# A minibinder against acetolactate synthase from Alphaproteobacteria

Target sequence: MRGAWAVALLTVSPAFGQELVPVPSGQPVTLQDVVLNAPGPAGLTARFRFVAPQIARFGGTIDFETAVADMDHLCATYALPRIDTITGPRPAEVVISLSDRPVEFGVITPEATQFFEAYSIQDGTCVWEAF

Starting binder sequence: SIETLKKIYHESNSEVMILDTQYSGSPQLSKEEQAAAKRIIATLKALLRALKAFIEALEKIEKGQ

Computed backbone of the complex, before any changes:
Amino acid sequence: MRGAWAVALLTVSPAFGQELVPVPSGQPVTLQDVVLNAPGPAGLTARFRFVAPQIARFGGTIDFETAVADMDHLCATYALPRIDTITGPRPAEVVISLSDRPVEFGVITPEATQFFEAYSIQDGTCVWEAF
Amino acid sequence: SIETLKKIYHESNSEVMILDTQYSGSPQLSKEEQAAAKRIIATLKALLRALKAFIEALEKIEKGQ
């Protein structure tokens, strides 16, 4: 009985934002916040900012390449469903960021390890095309 | 290798975008400091574009041979 709970996020307490979010690497990820309506060159951007302690430069086990797969998954499975139903106007761009600790938005925080991906939304999918 | 260069590009792009987010409009900086940061970030973005173009050229050579 005990192990089954991880508690499947047992209860529905969305107000606290402490829910673990599944990602391919299996690392613990929680949502810190969502920043909406920040004007950008591509129009409206929705920034989903997550905490992922295992990306830390010291003691962390998740490197950037592994985190990219996790961020791709977060865009597709976490952000997209929420921008269509929860965020109001549909953004043209989704940003997924990970940090090893909570980081105040817009504050220079050089001690934090952070990873960042920006996606355009094309036909209901997250697109990051570099090569 | 080309794959190594692609990984370097990808991770470097993430770092430059984090710097842009934190510095380009930071209230911790004066307007002059923000302008200087924007110029530095623009230079870094131009270097990334050049690295991307180089990787693409190498990829074409490898596939075209």

Nothing here was tested at the bench; all structures and effects on binding are computed predictions.

## The binder's first helix and the loop beyond it

The first variant, S14->A in the binder, is predicted to impair binding severely. In the starting design, S14 lies against target F64 and hydrogen-bonds to the backbone of target F116. With alanine, the binder cannot be placed reliably on the target. Alanine is serine without its hydroxyl, which suggests that this hydrogen bond helps position the helix.

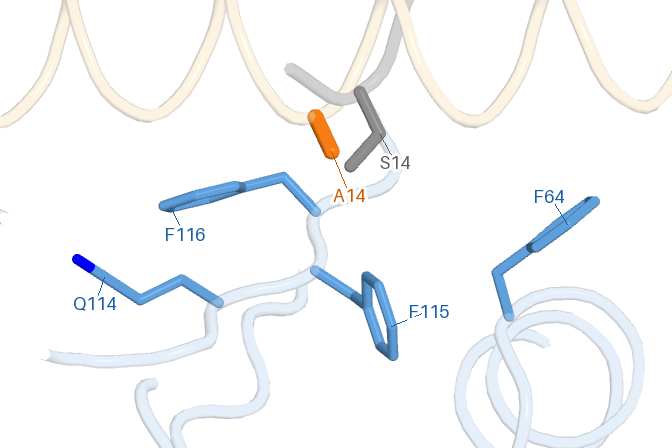
Binder S14->A is shown with the old side chain in gray, the new one in orange, and target F64, Q114, F115 and F116 in blue. Here and below, any dashes link polar atoms that lie close in one sampled model; only those that persist from model to model count as bonds in the text.

Q22->E/L29->V also brings a large predicted impairment. Both original residues touch target I108, and binder Q22 hydrogen-bonds to the backbone of target T109. The variant yields no dependable model of the complex. Glutamate lacks the amide's hydrogen-bond donor and valine has less reach than leucine, so either change could be responsible.

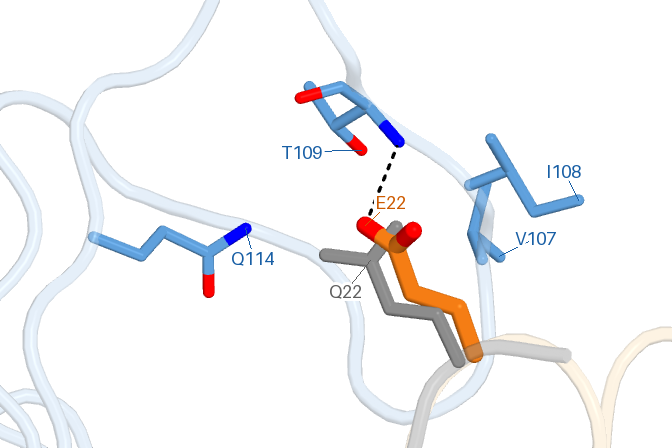
Binder Q22->E is shown beside target V107, I108, T109 and Q114.

H10->R is predicted to improve binding, and this variant becomes the working design. Binder H10 sits among target F64, V68, E117 and W128, with a hydrogen bond to E117. Arginine keeps those neighbors and forms salt bridges with target D72 and E117, although binder I18 loses touch with target F115. The site plausibly suits arginine because its hydrocarbon stem can follow the nonpolar walls while its charged tip reaches the acids.

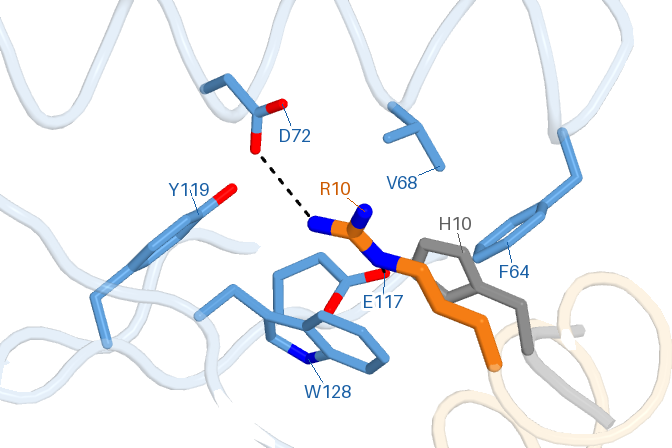
Binder H10->R is shown among target F64, V68, D72, E117, Y119 and W128.

With T21->W, predicted binding is impaired relative to the working design. Binder T21 rests on target F105. Tryptophan keeps that contact and reaches target R47, but binder S14 no longer packs against target F116. The large ring may shift the helix enough to cost more than it adds, so threonine stays.

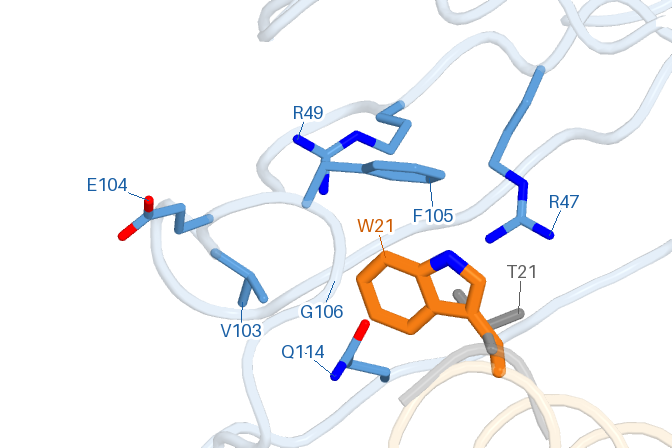
Binder T21->W is shown near target R47, F105, G106 and Q114.

The change Q28->L is predicted to impair binding. From the binder's loop, Q28 lies against target I108 and hydrogen-bonds to its backbone. Leucine, whose side chain cannot make that bond, only grazes target V107. The bond from binder Q22 to the backbone of target T109 disappears too, suggesting that these polar contacts support each other.

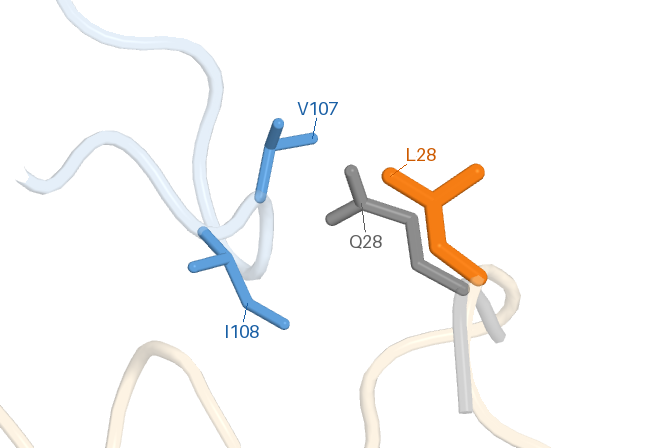
Binder Q28->L is shown with target V107 and I108.

I18->N improves predicted binding and joins R10 in the working design. Isoleucine contacts target Q114 and F116, whereas asparagine in this model contacts only F116. The gains lie nearby: binder M17 now meets target V95 and A118, and binder T21 meets target F116. Removing a bulky, beta-branched side chain may let the helix settle closer to the target's strands, so look at a residue's neighbors when judging a change.

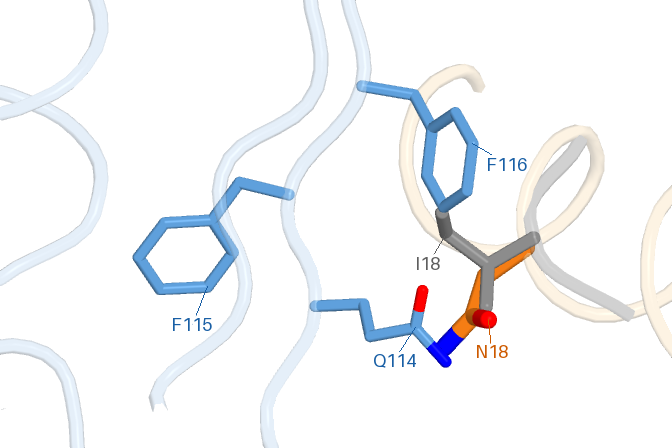
Binder I18->N is shown against target Q114, F115 and F116.

## Around target W128 and F131

A severe impairment of binding is predicted for K6->I/R10->V. In the working design, binder K6 touches target F131, while binder R10 packs beside target W128 and pairs with target D72 and E117. The variant has no trustworthy bound arrangement to inspect. A short, uncharged valine cannot supply those salt bridges, which is a likely cost, though its effect cannot be separated from that of K6->I.

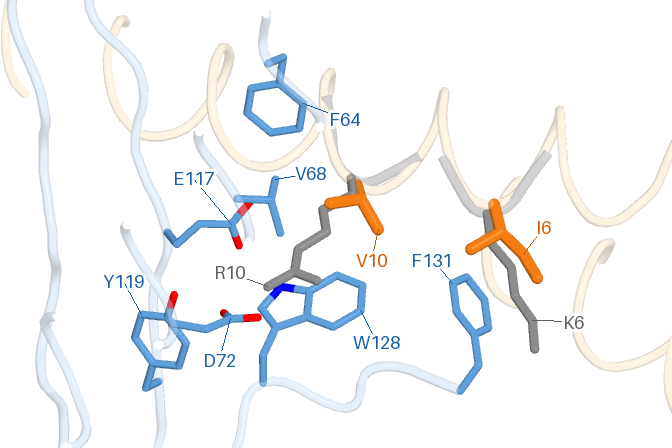
Binder K6->I/R10->V is overlaid on the earlier design's pose, with target F64, V68, D72, E117, Y119, W128 and F131.

Y9->Q/S26->P is predicted to improve binding, and both changes are carried forward. Binder Y9 covers target W128, A130 and F131, while glutamine touches only W128. Binder N13 now packs against target W128 and F131 and hydrogen-bonds to the F131 backbone, perhaps using room the tyrosine vacates.

There are losses too. Binder S26 touches target I108, but proline makes no consistent contact. Binder K6 leaves target F131, and binder K52 gives up its packing and backbone hydrogen bond at target A130. Proline may help by stiffening the loop, but neither change can be credited alone.

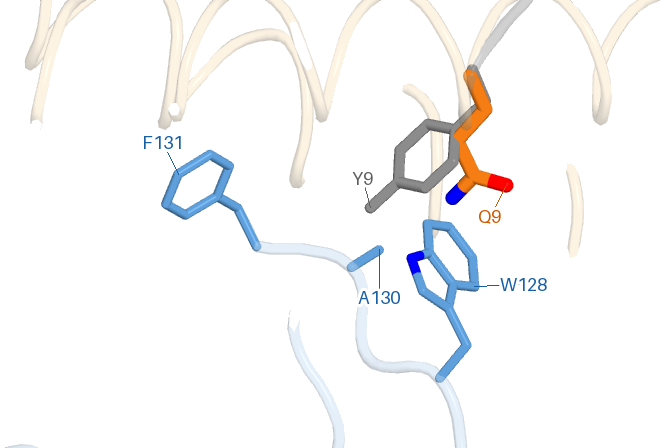
Binder Y9->Q is shown beside target W128, A130 and F131.

For R10->W/K45->F, the prediction is greatly impaired binding. Tryptophan touches target F64, E65 and W128 but loses arginine's contact with V68 and its salt bridges to D72 and E117. On the binder's second helix, phenylalanine keeps lysine's contact with target F131 and adds target P41. Hydrogen bonds appear from binder T21 to target R47 and from binder K52 to the target A130 backbone, while binder V16 and M17 lose target F131 and E117, respectively. The missing charge pairing is a plausible cause, although either change may contribute.

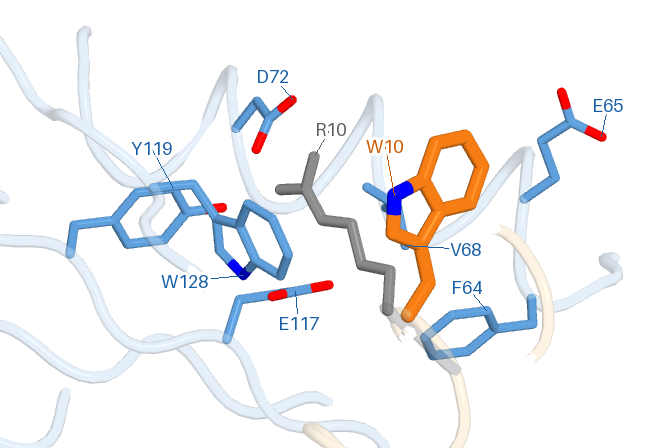
Binder R10->W is shown among target F64, E65, V68, D72, E117 and W128.

## The contact faces of the binder's helices

N18->L/K52->I is predicted to impair binding sharply. In the current working design, N18 touches target Q114 and F116, and leucine does the same. Binder K52 only brushes target A130 and F131, and isoleucine brushes A130. Farther away, binder N13 gains target A130, but binder R10 loses its packing against target F64, V68 and E117. The damage may therefore come from disturbing the arginine site at a distance.

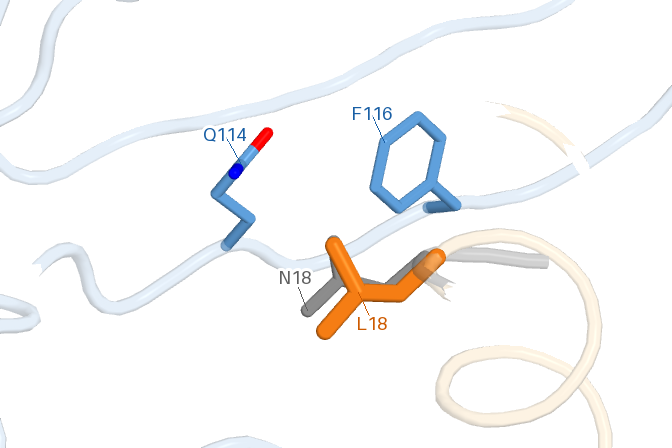
Binder N18->L is shown with target Q114 and F116.

N13->L/R49->K likewise strongly impairs predicted binding. Leucine touches target A130 and F131, but lacks asparagine's contact with W128 and its hydrogen bond to the F131 backbone. Binder position 49 touches target F131 with either side chain, and binder S14 gains packing on target F116. The contacts point toward the loss of N13, without ruling out a cost from the lysine.

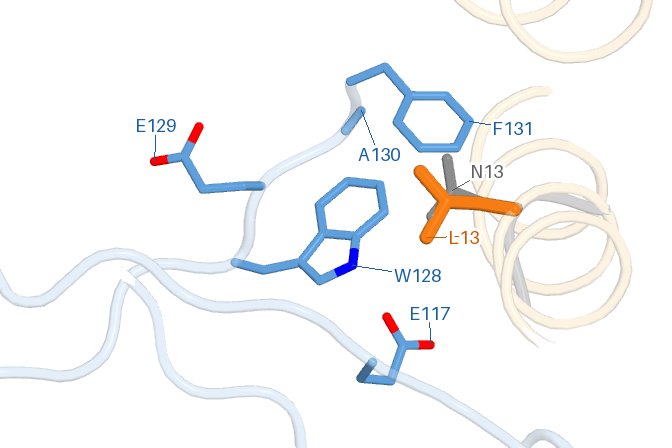
Binder N13->L is shown near target E117, W128, E129, A130 and F131.

E11->K leaves predicted binding about the same, and the working design keeps glutamate. Either residue lies against target F64. Since reversing the charge matters so little, the contact probably depends on the hydrocarbon portion that the side chains share.

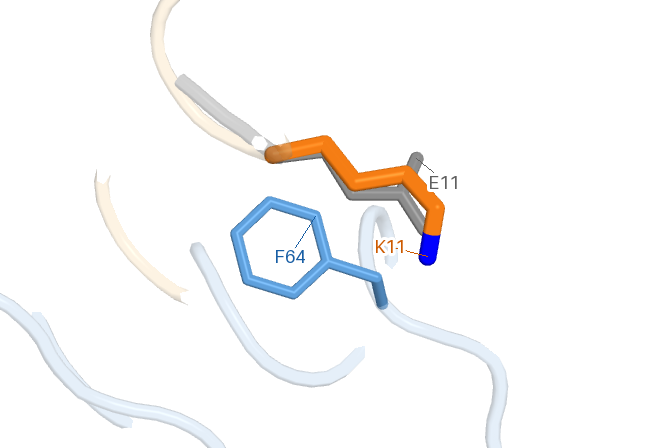
Binder E11->K is shown next to target F64.

Binding is predicted to be impaired by K45->L. Lysine and leucine both rest on target F131. Elsewhere, binder N13 gains target A130 and binder D20 gains target F131, while binder M17 loses target E117. These shifts do not clearly explain the result, but a more hydrophobic residue beside an aromatic ring is evidently no automatic gain.

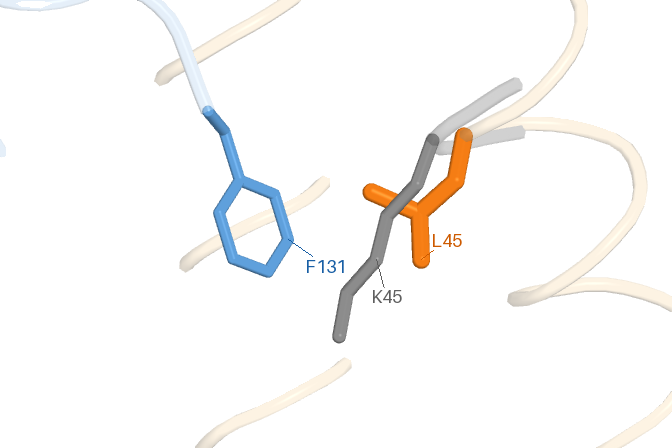
Binder K45->L is shown next to target F131.

## The target's strand at F116 and its neighboring loops

N18->Y is predicted to impair binding greatly. Tyrosine preserves the contacts with target Q114 and F116 and adds a hydrogen bond to the backbone of target T109. However, the backbone-to-backbone bond between binder G25 and target G106 is lost. One reading is that making room for the ring pulls the binder's loop out of register with the target's.

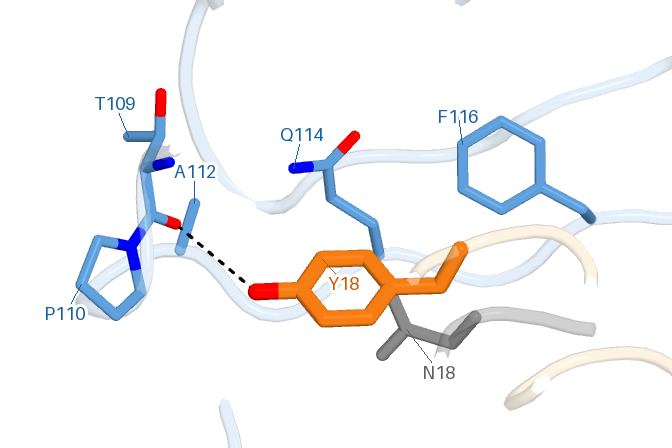
Binder N18->Y is shown with target T109, P110, A112, Q114 and F116.

With N18->S/S24->P, the predicted impairment is again large. Serine at binder position 18 keeps target F116 but loses Q114, and proline gives up the light contact of binder S24 with target F105 and G106. Binder G25 and Q28 both lose their hydrogen bonds to the target G106 backbone. Proline may restrict the loop to an unsuitable shape, though the shorter side chain at 18 could also matter.

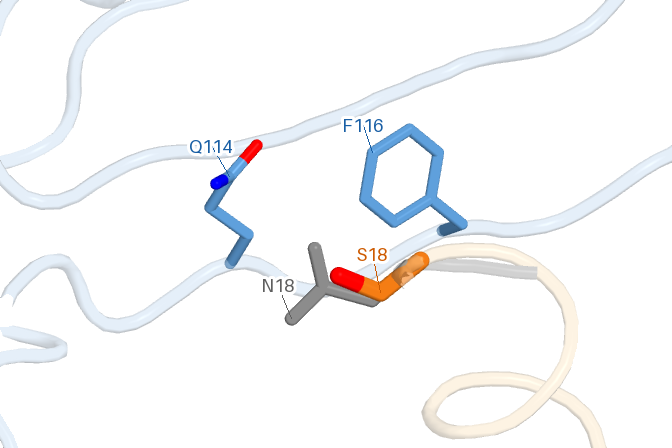
Binder N18->S is shown beside target Q114 and F116.

Predicted binding is essentially unchanged by Y23->M, so tyrosine stays. Both side chains lean on target I108. This position seems to need a nonpolar surface of adequate reach, with no particular demand for a ring or a hydroxyl.

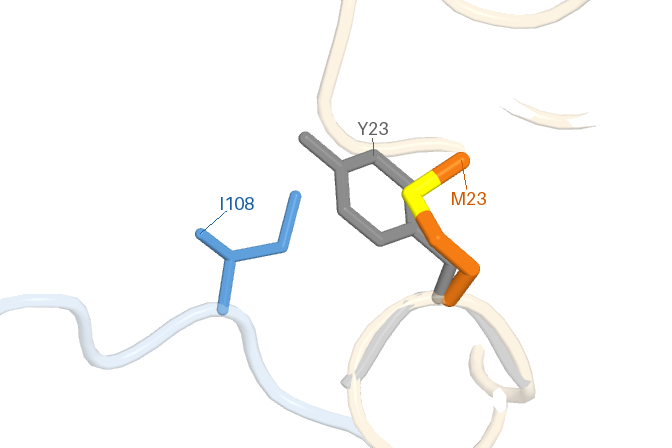
Binder Y23->M is shown against target I108.

N13->Y, made alone, is predicted to impair binding severely. Tyrosine spreads across target E117, A118, W128, A130 and F131, a wider footprint than asparagine's. Yet the hydrogen bond to the F131 backbone is gone, and binder M17 loses target E117. Leucine at this position lacks the same bond, which supports the inference that a well-placed amide is worth more here than added bulk.

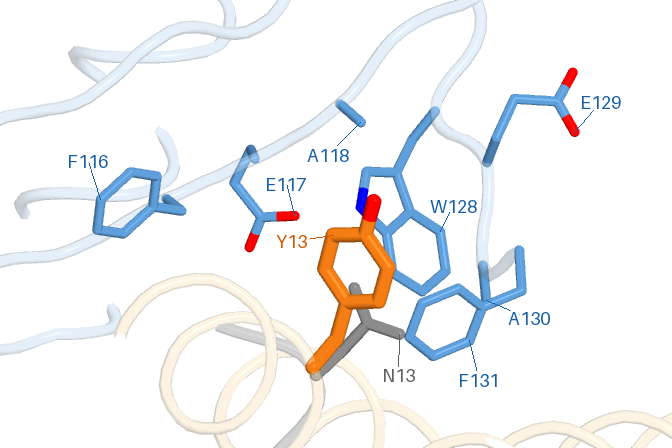
Binder N13->Y is shown among target E117, A118, W128, A130 and F131.

N18->R/Q28->Y heavily impairs predicted binding. Arginine retains asparagine's contacts with target Q114 and F116. Binder Q28 in the working design packs against target V107 and I108 and hydrogen-bonds to the backbones of G106 and I108, whereas tyrosine finds no lasting contact. Binder Y23 also comes away from target I108. A loosened loop is the likely explanation, in keeping with Q28->L, but arginine's share is unknown.

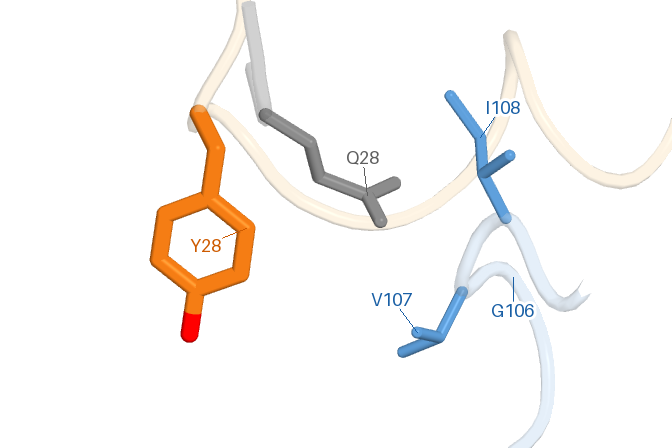
Binder Q28->Y is shown with target G106, V107 and I108.

## The interface as a whole

The best design of the series carries Y9->Q/H10->R/I18->N/S26->P. It is predicted to bind far better than the starting design, and its interface is modelled with confidence.

Final binder sequence: SIETLKKIQRESNSEVMNLDTQYSGPPQLSKEEQAAAKRIIATLKALLRALKAFIEALEKIEKGQ

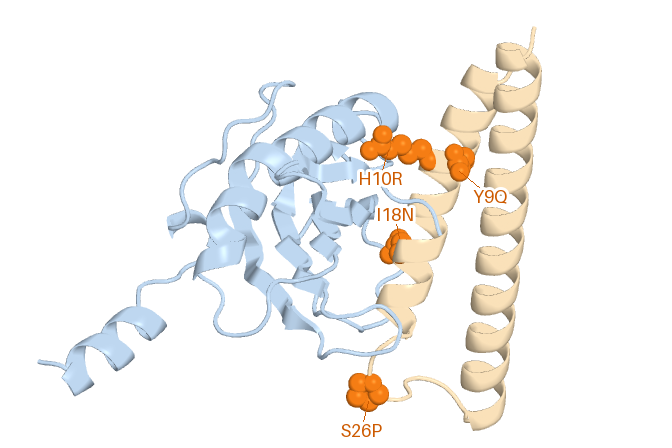
The final complex is shown with the target in pale blue, the binder in pale orange, and side chains that differ from the start as orange spheres.

The predictions favor a first helix that places specific polar groups among the target's nonpolar residues. At binder position 10, they favor arginine, long enough to pass target F64, V68 and W128 and pair with D72 and E117. They also favor compact hydrogen-bonding residues, N13 and S14, for the target backbone at F131 and F116. Binder Q22, G25 and Q28 continue this pattern along the backbone of the target loop from G106 to T109.

Modelled packing surrounds these bonds. Binder M17 lies on the target's strands, binder Y23 and L29 meet target I108, and binder V16, K45, L48 and R49 gather around target F131. Among the residues tried, the predictions prefer asparagine at binder position 18, threonine at 21 and lysine at 45, with Q9 and P26 supported only as a pair. Position 11 tolerates a charge reversal, and position 23 accepts methionine.

The predictions argue against large aromatic side chains at binder positions 13, 18 and 21, against variants that give up the charge at 10, and against changes that disturb the loop's hydrogen bonds. On this target, they favor preserving well-placed bonds to the backbone over adding hydrophobic contact.